# Editing a minibinder against a Paramecium RanBD1 domain-containing protein

The starting design was an 86-residue minibinder that laid its second and third helices across a RanBD1 domain-containing protein from Paramecium.

Target: MDPHGDDDEQVGDDYNPEQEVFVGEGQATLPQLPVQTGEENDEEVAKFRAKIYRFADAQWKERGVGDMKFLKNKQTNKIRLLMRQDKTGKLIANHFITAQEGFCKLSQLKTADKSWIWTCYDASDEQPKVWQLCVRFTSPEEVERFKTEFEKAYDSNKALQEEVPKNE

Starting binder: GEEEEEEEVKEFFEELEELKKNAPPEELATAVQDLLNRVMERMIYNEGGGSGERRREFQELLRRLAKILRKIALEFEEEEEEEEEQ

A model of the two together, with the target as the first chain:
């Protein structure tokens, strides 16, 4: 009964259904949050060199520069966007590319032809929140590739929701 | 309960309409972003049955708020860092 091999039975309460108690029915408690920030259970399906901004206080504030990765969870097949800042490794974007209406829909600034913006439920800070993110690239090829891969991830996640409906 | 959720959704829609009519431009972006976060938080805690009328109303409200905020954000330009060369 000791410290080894006894993780879920004694710590099963950390997976307790407190969130389900809030909602009652439970199956519609989405949107989901990224479960982990580590990459051990993920497959990298795309990577981009990017700079991102976050919309706050009526302005676009630079959030950081680094490698932005699209990661598919090997168990659930859900795809999230993960980005860490160069040098520090600080998490600066971490959210599923969700199929919820209004979220993760790309728009392009007319005056900034190398950018995409979207709404997401991001967990890179300690408290998950809805943010507008902007990504900027240095080349038109990367702009188009991002759109292609982002919409592929969106469609993939959407198909998963239709297969496992209402577990949310 | 469901009656409280219905009233709450109506209040969110009313708040949105008031913001669109009355908020100064600089305040509008912040207010819409705050409302969007509050609506999302309530949707997470209040899902009462996946396909109900209430769920559709929350989703519609989220869609409108995200669209409005995206339109507002499109009017702003990214600020360039002066130290990029450094």
């Amino acid at each position: 009964m000791d410290p080894h091999g006894d993780d879920d039975e004694q710590v099963g309460d950390d997976y307790n259904p407190e969130q389900e108690v809030f909602v009652g029915e439970g199956q519609a408690t989405l949107p989901q949050l990224p479960v982990q920030t580590g990459e051990e259970n993920d497959e990298e399906v795309a990577k981009f060199r990017a700079k991102i901004y976050r919309f706050a206080d009526a302005q676009w504030k630079e959030r950081g520069v680094g490698d932005m990765k699209f990661l598919k969870n090997k168990q659930t097949n859900k795809i999230r966007l993960l980005m860490r800042q160069d040098k520090t490794g600080k998490l600066i974007a971490n959210h599923f590319i969700t199929a919820q209406e209004g979220f993760c829909k790309l728009s392009q600034l007319k005056t900034a032809d190398k950018s995409w913006i979207w709404t997401c439920y991001d967990a890179s800070d300690e408290q998950p929140k809805v943010w507008q993110l902007c990504v900027r690239f240095t080349s038109p090829e990367e702009v188009e590739r991002f759109k292609t891969e982002f919409e592929k991830a969106y469609d993939s996640n959407k198909a998963l929701q239709e297969e496992v409906p209402k577990n949310e | 309960g469901e009656e409280e959720e219905e009233e709450e959704v109506k209040e969110f829609f009313e708040e949105l309409e008031e913001l669109k009519k009355n908020a100064p431009p600089e305040e509008l972006a912040t207010a819409v972003q705050d409302l969007l976060n509050r609506v999302m938080e309530r949707m997470i805690y209040n899902e009462g049955g996946g396909s109900g009328e209430r769920r559709r109303e929350f989703q519609e409200l989220l869609r409108r708020l995200a669209k409005i905020l995206r339109k507002i954000a499109l009017e702003f330009e990214e600020e360039e860092e002066e130290e990029e060369e450094q």

On binder helix 2, Met40 sat among the target's Pro31, Phe103, Tyr121 and Val130. Helix 3 ran from the target's Glu101 loop to strands carrying Ile117, Phe55 and Trp60. All structures here, and every gain, loss or tie, were computed rather than measured.

## Design 1: M40Q/A66T/E84K

Besides Met40, these edits replaced two helix 3 residues: Ala66, which touched target Gly102 and Thr119, and Glu84, which had no steady partner. Introduced into the starting design, they produced a predicted loss in binding. The variant could not be placed reliably, but polar glutamine may have suited the hydrophobic patch poorly.

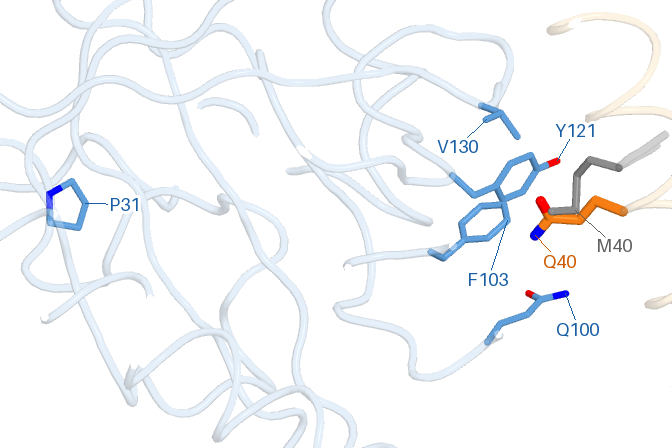
M40Q near target Pro31, Phe103, Tyr121 and Val130, with the old side chain gray, the new one orange and target residues blue. Dashes in these pictures mark polar contacts in a single prediction; the text follows the consensus of the predictions, so the two can differ.

## Design 2: N37Q/M40R/R70N

Met40 changed again, with Asn37, hydrogen-bonded to the target's Val130 backbone, and Arg70 on helix 3, which met target Ser107 and Ile117. Evaluated computationally, the set hurt binding. Its placement was uncertain, though a charge among hydrophobic residues was a plausible cost.

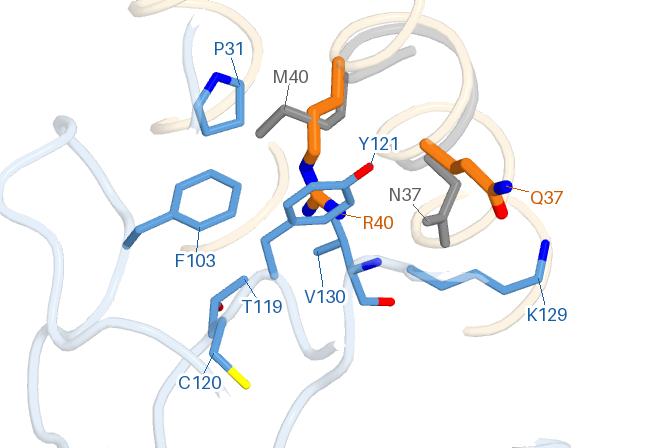
M40R and N37Q, laid onto the earlier pose, near target Phe103, Tyr121 and Val130.

## Design 3: M40L/R63K/E78K

Position 40 stayed hydrophobic, while lysines replaced Glu78 and Arg63, the salt-bridge partner of target Glu101. Upon these edits, the complex was predicted to form less readily. No dependable structure explained why. Branched leucine may have fitted less well than flexible methionine, but either lysine could have contributed. The starting design remained the current lead.

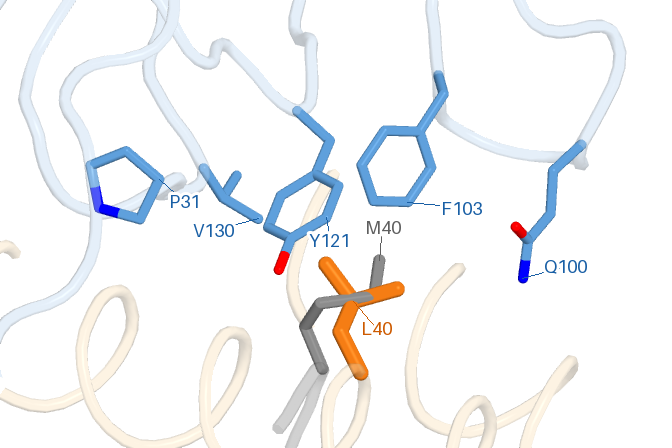
M40L beside target Pro31, Phe103, Tyr121 and Val130.

## Design 4: T30Q/L69A/R70Q

Thr30 on helix 2 grazed target Asp57 and Ala58. On helix 3, Leu69 rested against target Phe55 and Gln132, and Arg70 hydrogen-bonded to target Ser107. With these edits in the binder, predicted affinity rose sharply, and this became the current lead.

Gln70 hydrogen-bonded to the target's backbone at Lys105, Ile117 and Thr119, and to its Ser107 and Thr119 side chains. An amide both donates and accepts hydrogen bonds, which probably suited this site. Gln30 bonded to the target's Asp57 backbone, Ala69 made little contact, and the binder shifted so that its Gln33 bonded to target Gln132. No edit could be credited alone.

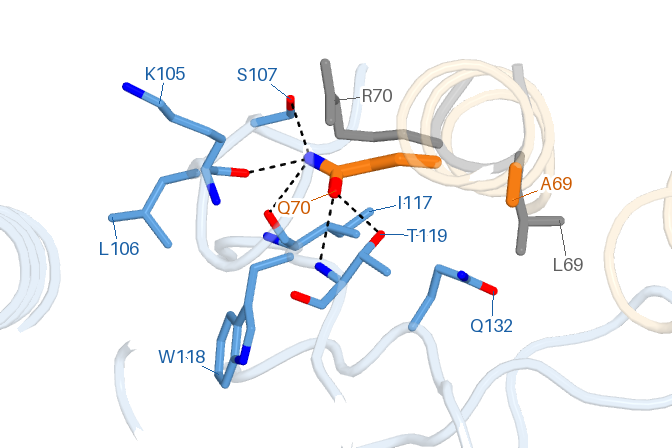
R70Q and L69A with target Lys105, Ser107, Ile117, Thr119 and Gln132.

## Design 5: L74M

Leu74 on helix 3 lay against target Ser107, Leu109 and Ile117. Introduced into the current lead, methionine produced no net change in predicted binding and was not kept. Of those partners it retained only Ser107, suggesting that leucine's exact packing was dispensable.

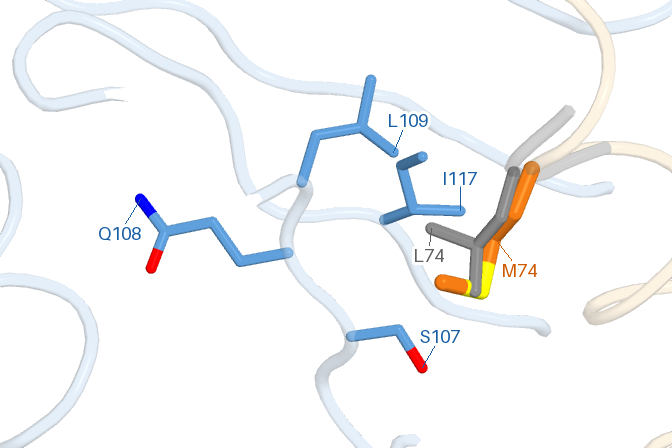
L74M beside target Ser107, Leu109 and Ile117.

## Design 6: Q70Y

This edit replaced the glutamine bonded to the target between Lys105 and Thr119. On evaluation, it hurt predicted binding badly. Although no trustworthy pose emerged, the bulky ring probably could neither fit the site nor reproduce the amide's hydrogen bonds.

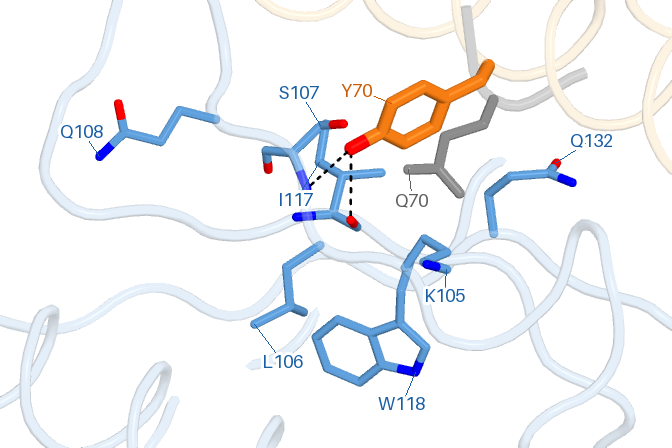
Q70Y near target Lys105, Ser107, Ile117 and Trp118.

## Design 7: R55D/L74F/E80D

On helix 3, Arg55 touched target Thr29, Leu74 sat by target Leu109, and Glu80 met target Tyr53 and formed a salt bridge with target Arg136. After these edits, the modelled complex formed far less readily. Its geometry was unresolved, leaving crowding by phenylalanine or loss of the other contacts as possible causes.

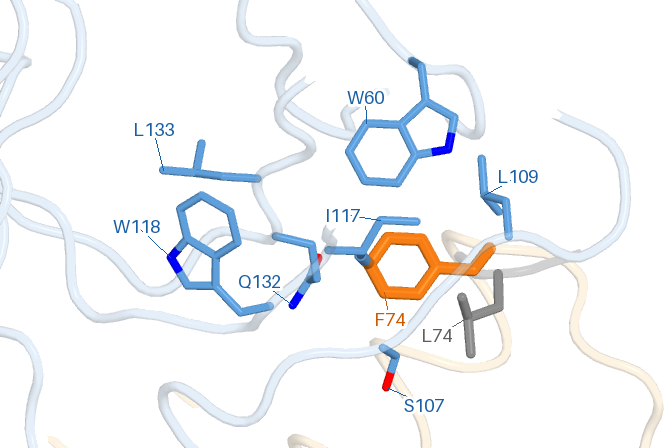
L74F among target Trp60, Ser107, Leu109 and Ile117.

## Design 8: L74F/E75A/F76W

Leu74 changed alongside Glu75, which had no regular target partner, and Phe76, which leaned on target Phe55 and Ala58. With this set in place, predicted affinity fell steeply.

Phe74 added target Gln108 to its contacts, and Trp76 bonded to the target's Ala58 backbone. However, the binder shifted, and helix 2 lost contacts, including Met40's with target Pro31. The larger rings may have gained local contact at the expense of overall fit.

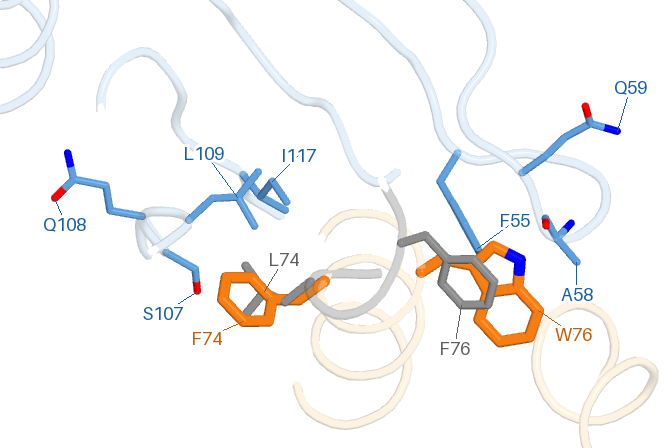
L74F and F76W with target Phe55, Ala58, Gln108, Leu109 and Ile117.

## Design 9: E77F

Glu77 on helix 3 only brushed target Trp60 and Thr111. Introduced into the current lead, phenylalanine produced a gain in predicted binding and was carried forward.

The binder settled differently, with the ring against target Trp60, Leu109, Ile117, Cys134 and Arg136. It likely filled a largely hydrophobic pocket that a carboxylate could not use, outweighing lost contacts with target Thr29 and Leu30.

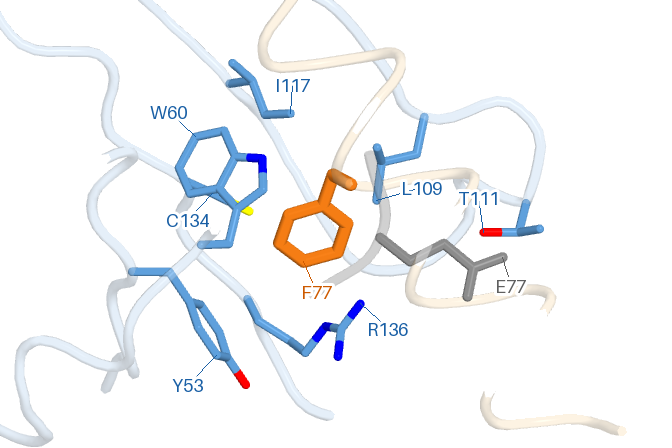
E77F among target Trp60, Leu109, Ile117, Cys134 and Arg136.

## Design 10: R63I/A73V/E78D

Along helix 3, Arg63 touched target Glu101, Ala73 nestled against target Phe55, Trp60 and Gln132, and Glu78 met target Leu109 and the Lys110 backbone. In the computed evaluation, these edits hurt binding.

Ile63 kept its partner, but Val73 lost the backbone hydrogen bond to target Trp60, and Asp78 lost steady contact. Valine was perhaps too bulky for close approach, and aspartate too short to reach.

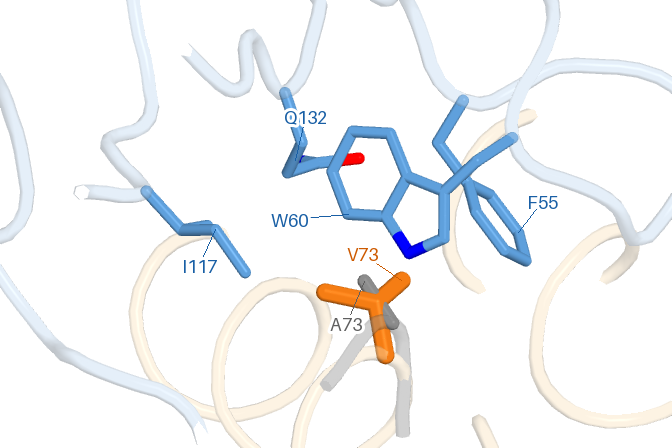
A73V beside target Phe55, Trp60 and Gln132.

## Design 11: R63Y/E78T/E80D

Arg63 and Glu78 changed again, now with Glu80, which rested on target Trp60. Upon these edits, the complex was expected to form about as readily, and the current lead stayed. Tyr63 touched target Glu101 and Gly102, while Thr78 and Asp80 disengaged. Either those lost contacts mattered little or tyrosine compensated.

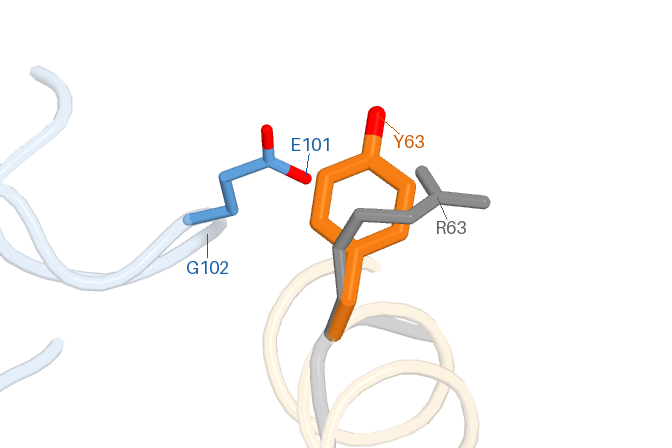
R63Y near target Glu101 and Gly102, with the old binder laid onto the new pose.

## Design 12: A29M/L74F/F77R

Ala29 on helix 2 touched target Phe55 and Ala58, while Leu74 and Phe77 shared target Leu109 and Ile117. When these edits went in, predicted affinity dropped sharply.

Arg77 brought a positive charge close to target Arg136, probably causing repulsion. Met29 traded target Ala58 for Gln132, and Phe74 again reached target Gln108, so added bulk may also have contributed.

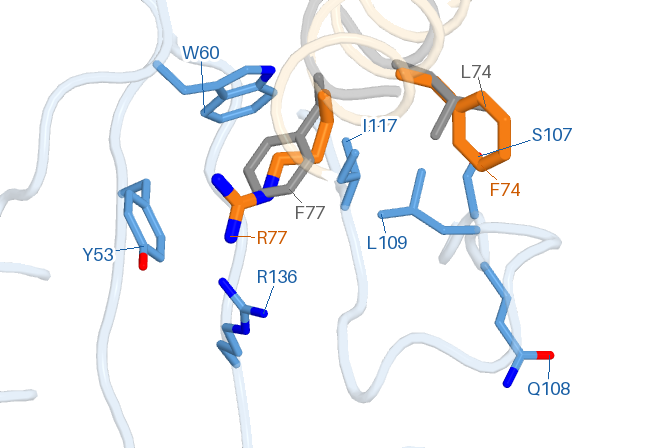
F77R and L74F with target Trp60, Leu109, Ile117 and Arg136.

## Design 13: Q30K/R56E/E80K

In the current lead, Gln30 only skimmed target Asp57 and Ala58, Arg56 had no steady partner, and Glu80 touched target Trp60. The edits produced no net change in computed binding and were dropped. Lys30 lay more firmly against its partners while Lys80 loosened, suggesting tolerant positions or offsetting effects.

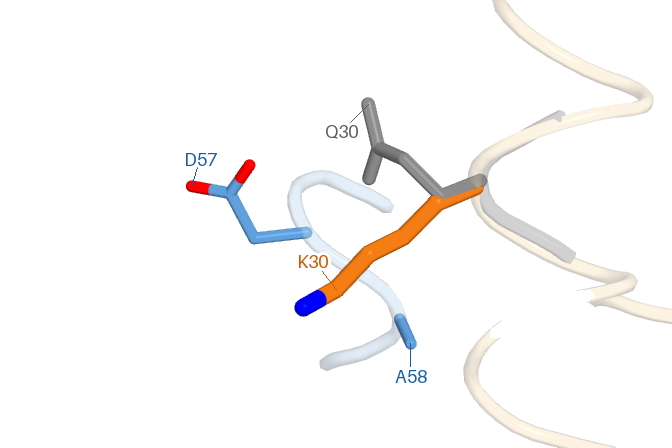
Q30K beside target Asp57 and Ala58.

## Design 14: A66K/F76Y/F77Q

Ala66 touched target Gly102 and Phe103, Phe76 met target Phe55 and Ala58, and Phe77 occupied its pocket. Evaluated together, the edits greatly hurt predicted binding.

Lys66 bonded to the target's Glu101 backbone and Tyr76 kept its neighbours, but the binder moved, and Gln77 lost target Trp60, Cys134 and Arg136. Underfilling the pocket was a likely cause, though not an isolated one.

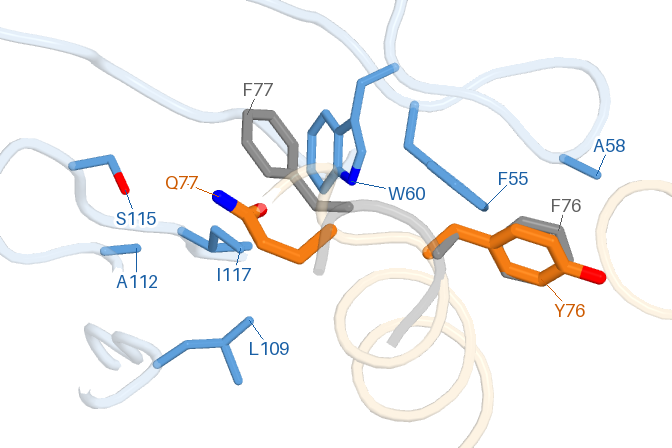
F77Q and F76Y with target Phe55, Ala58, Trp60, Leu109 and Ile117.

## Design 15: E26N/E47R/L74V

Glu26 on helix 2 touched target Ala58, Glu47 in a binder loop had no consistent contact, and Leu74 met target Leu109 and Ile117. Upon these edits, the complex was predicted to form more readily, and they were kept.

Val74 held both partners with less bulk, Asn26 disengaged, Arg47 grazed target Phe22, and Gln30 regained its bond to the target's Asp57 backbone. The contacts gave no clear explanation, although an easier fit or reduced negative charge may have helped.

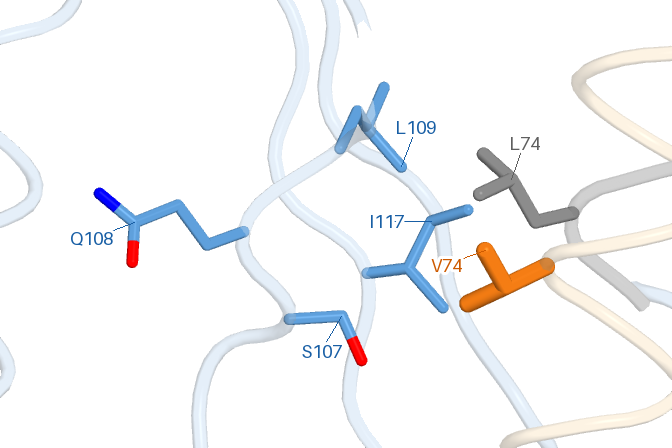
L74V beside target Ser107, Leu109 and Ile117.

## What this target wants from a binder

Design 15 was the best overall, with far better predicted binding than the start. It carried E26N/T30Q/E47R/L69A/R70Q/L74V/E77F.

Final binder: GEEEEEEEVKEFFEELEELKKNAPPNELAQAVQDLLNRVMERMIYNRGGGSGERRREFQELLRRLAKIAQKIAVEFFEEEEEEEEQ

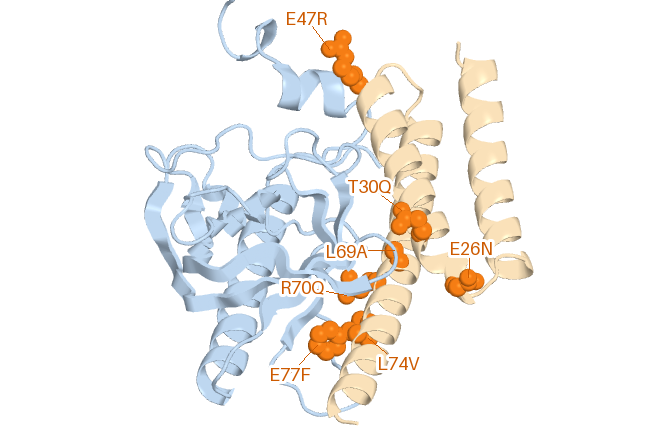
The final complex, with the target pale blue, the binder pale orange and side chains that differ from the start as orange spheres.

The predictions favored two anchors on binder helix 3: glutamine at 70, hydrogen-bonding to the target's backbone and hydroxyls, and phenylalanine at 77, filling the pocket beside target Trp60. Between them, they favored alanine at 73 and a modest aliphatic residue at 74. On helix 2, they favored keeping Met40 on its hydrophobic patch, with the amides of Gln30, Gln33 and Asn37 alongside.

The predictions argued directly against tyrosine at 70. Less certainly, because the edits came in groups, they argued against replacing Met40, enlarging Ala73, placing phenylalanine at 74, or putting a polar or positively charged side chain at 77.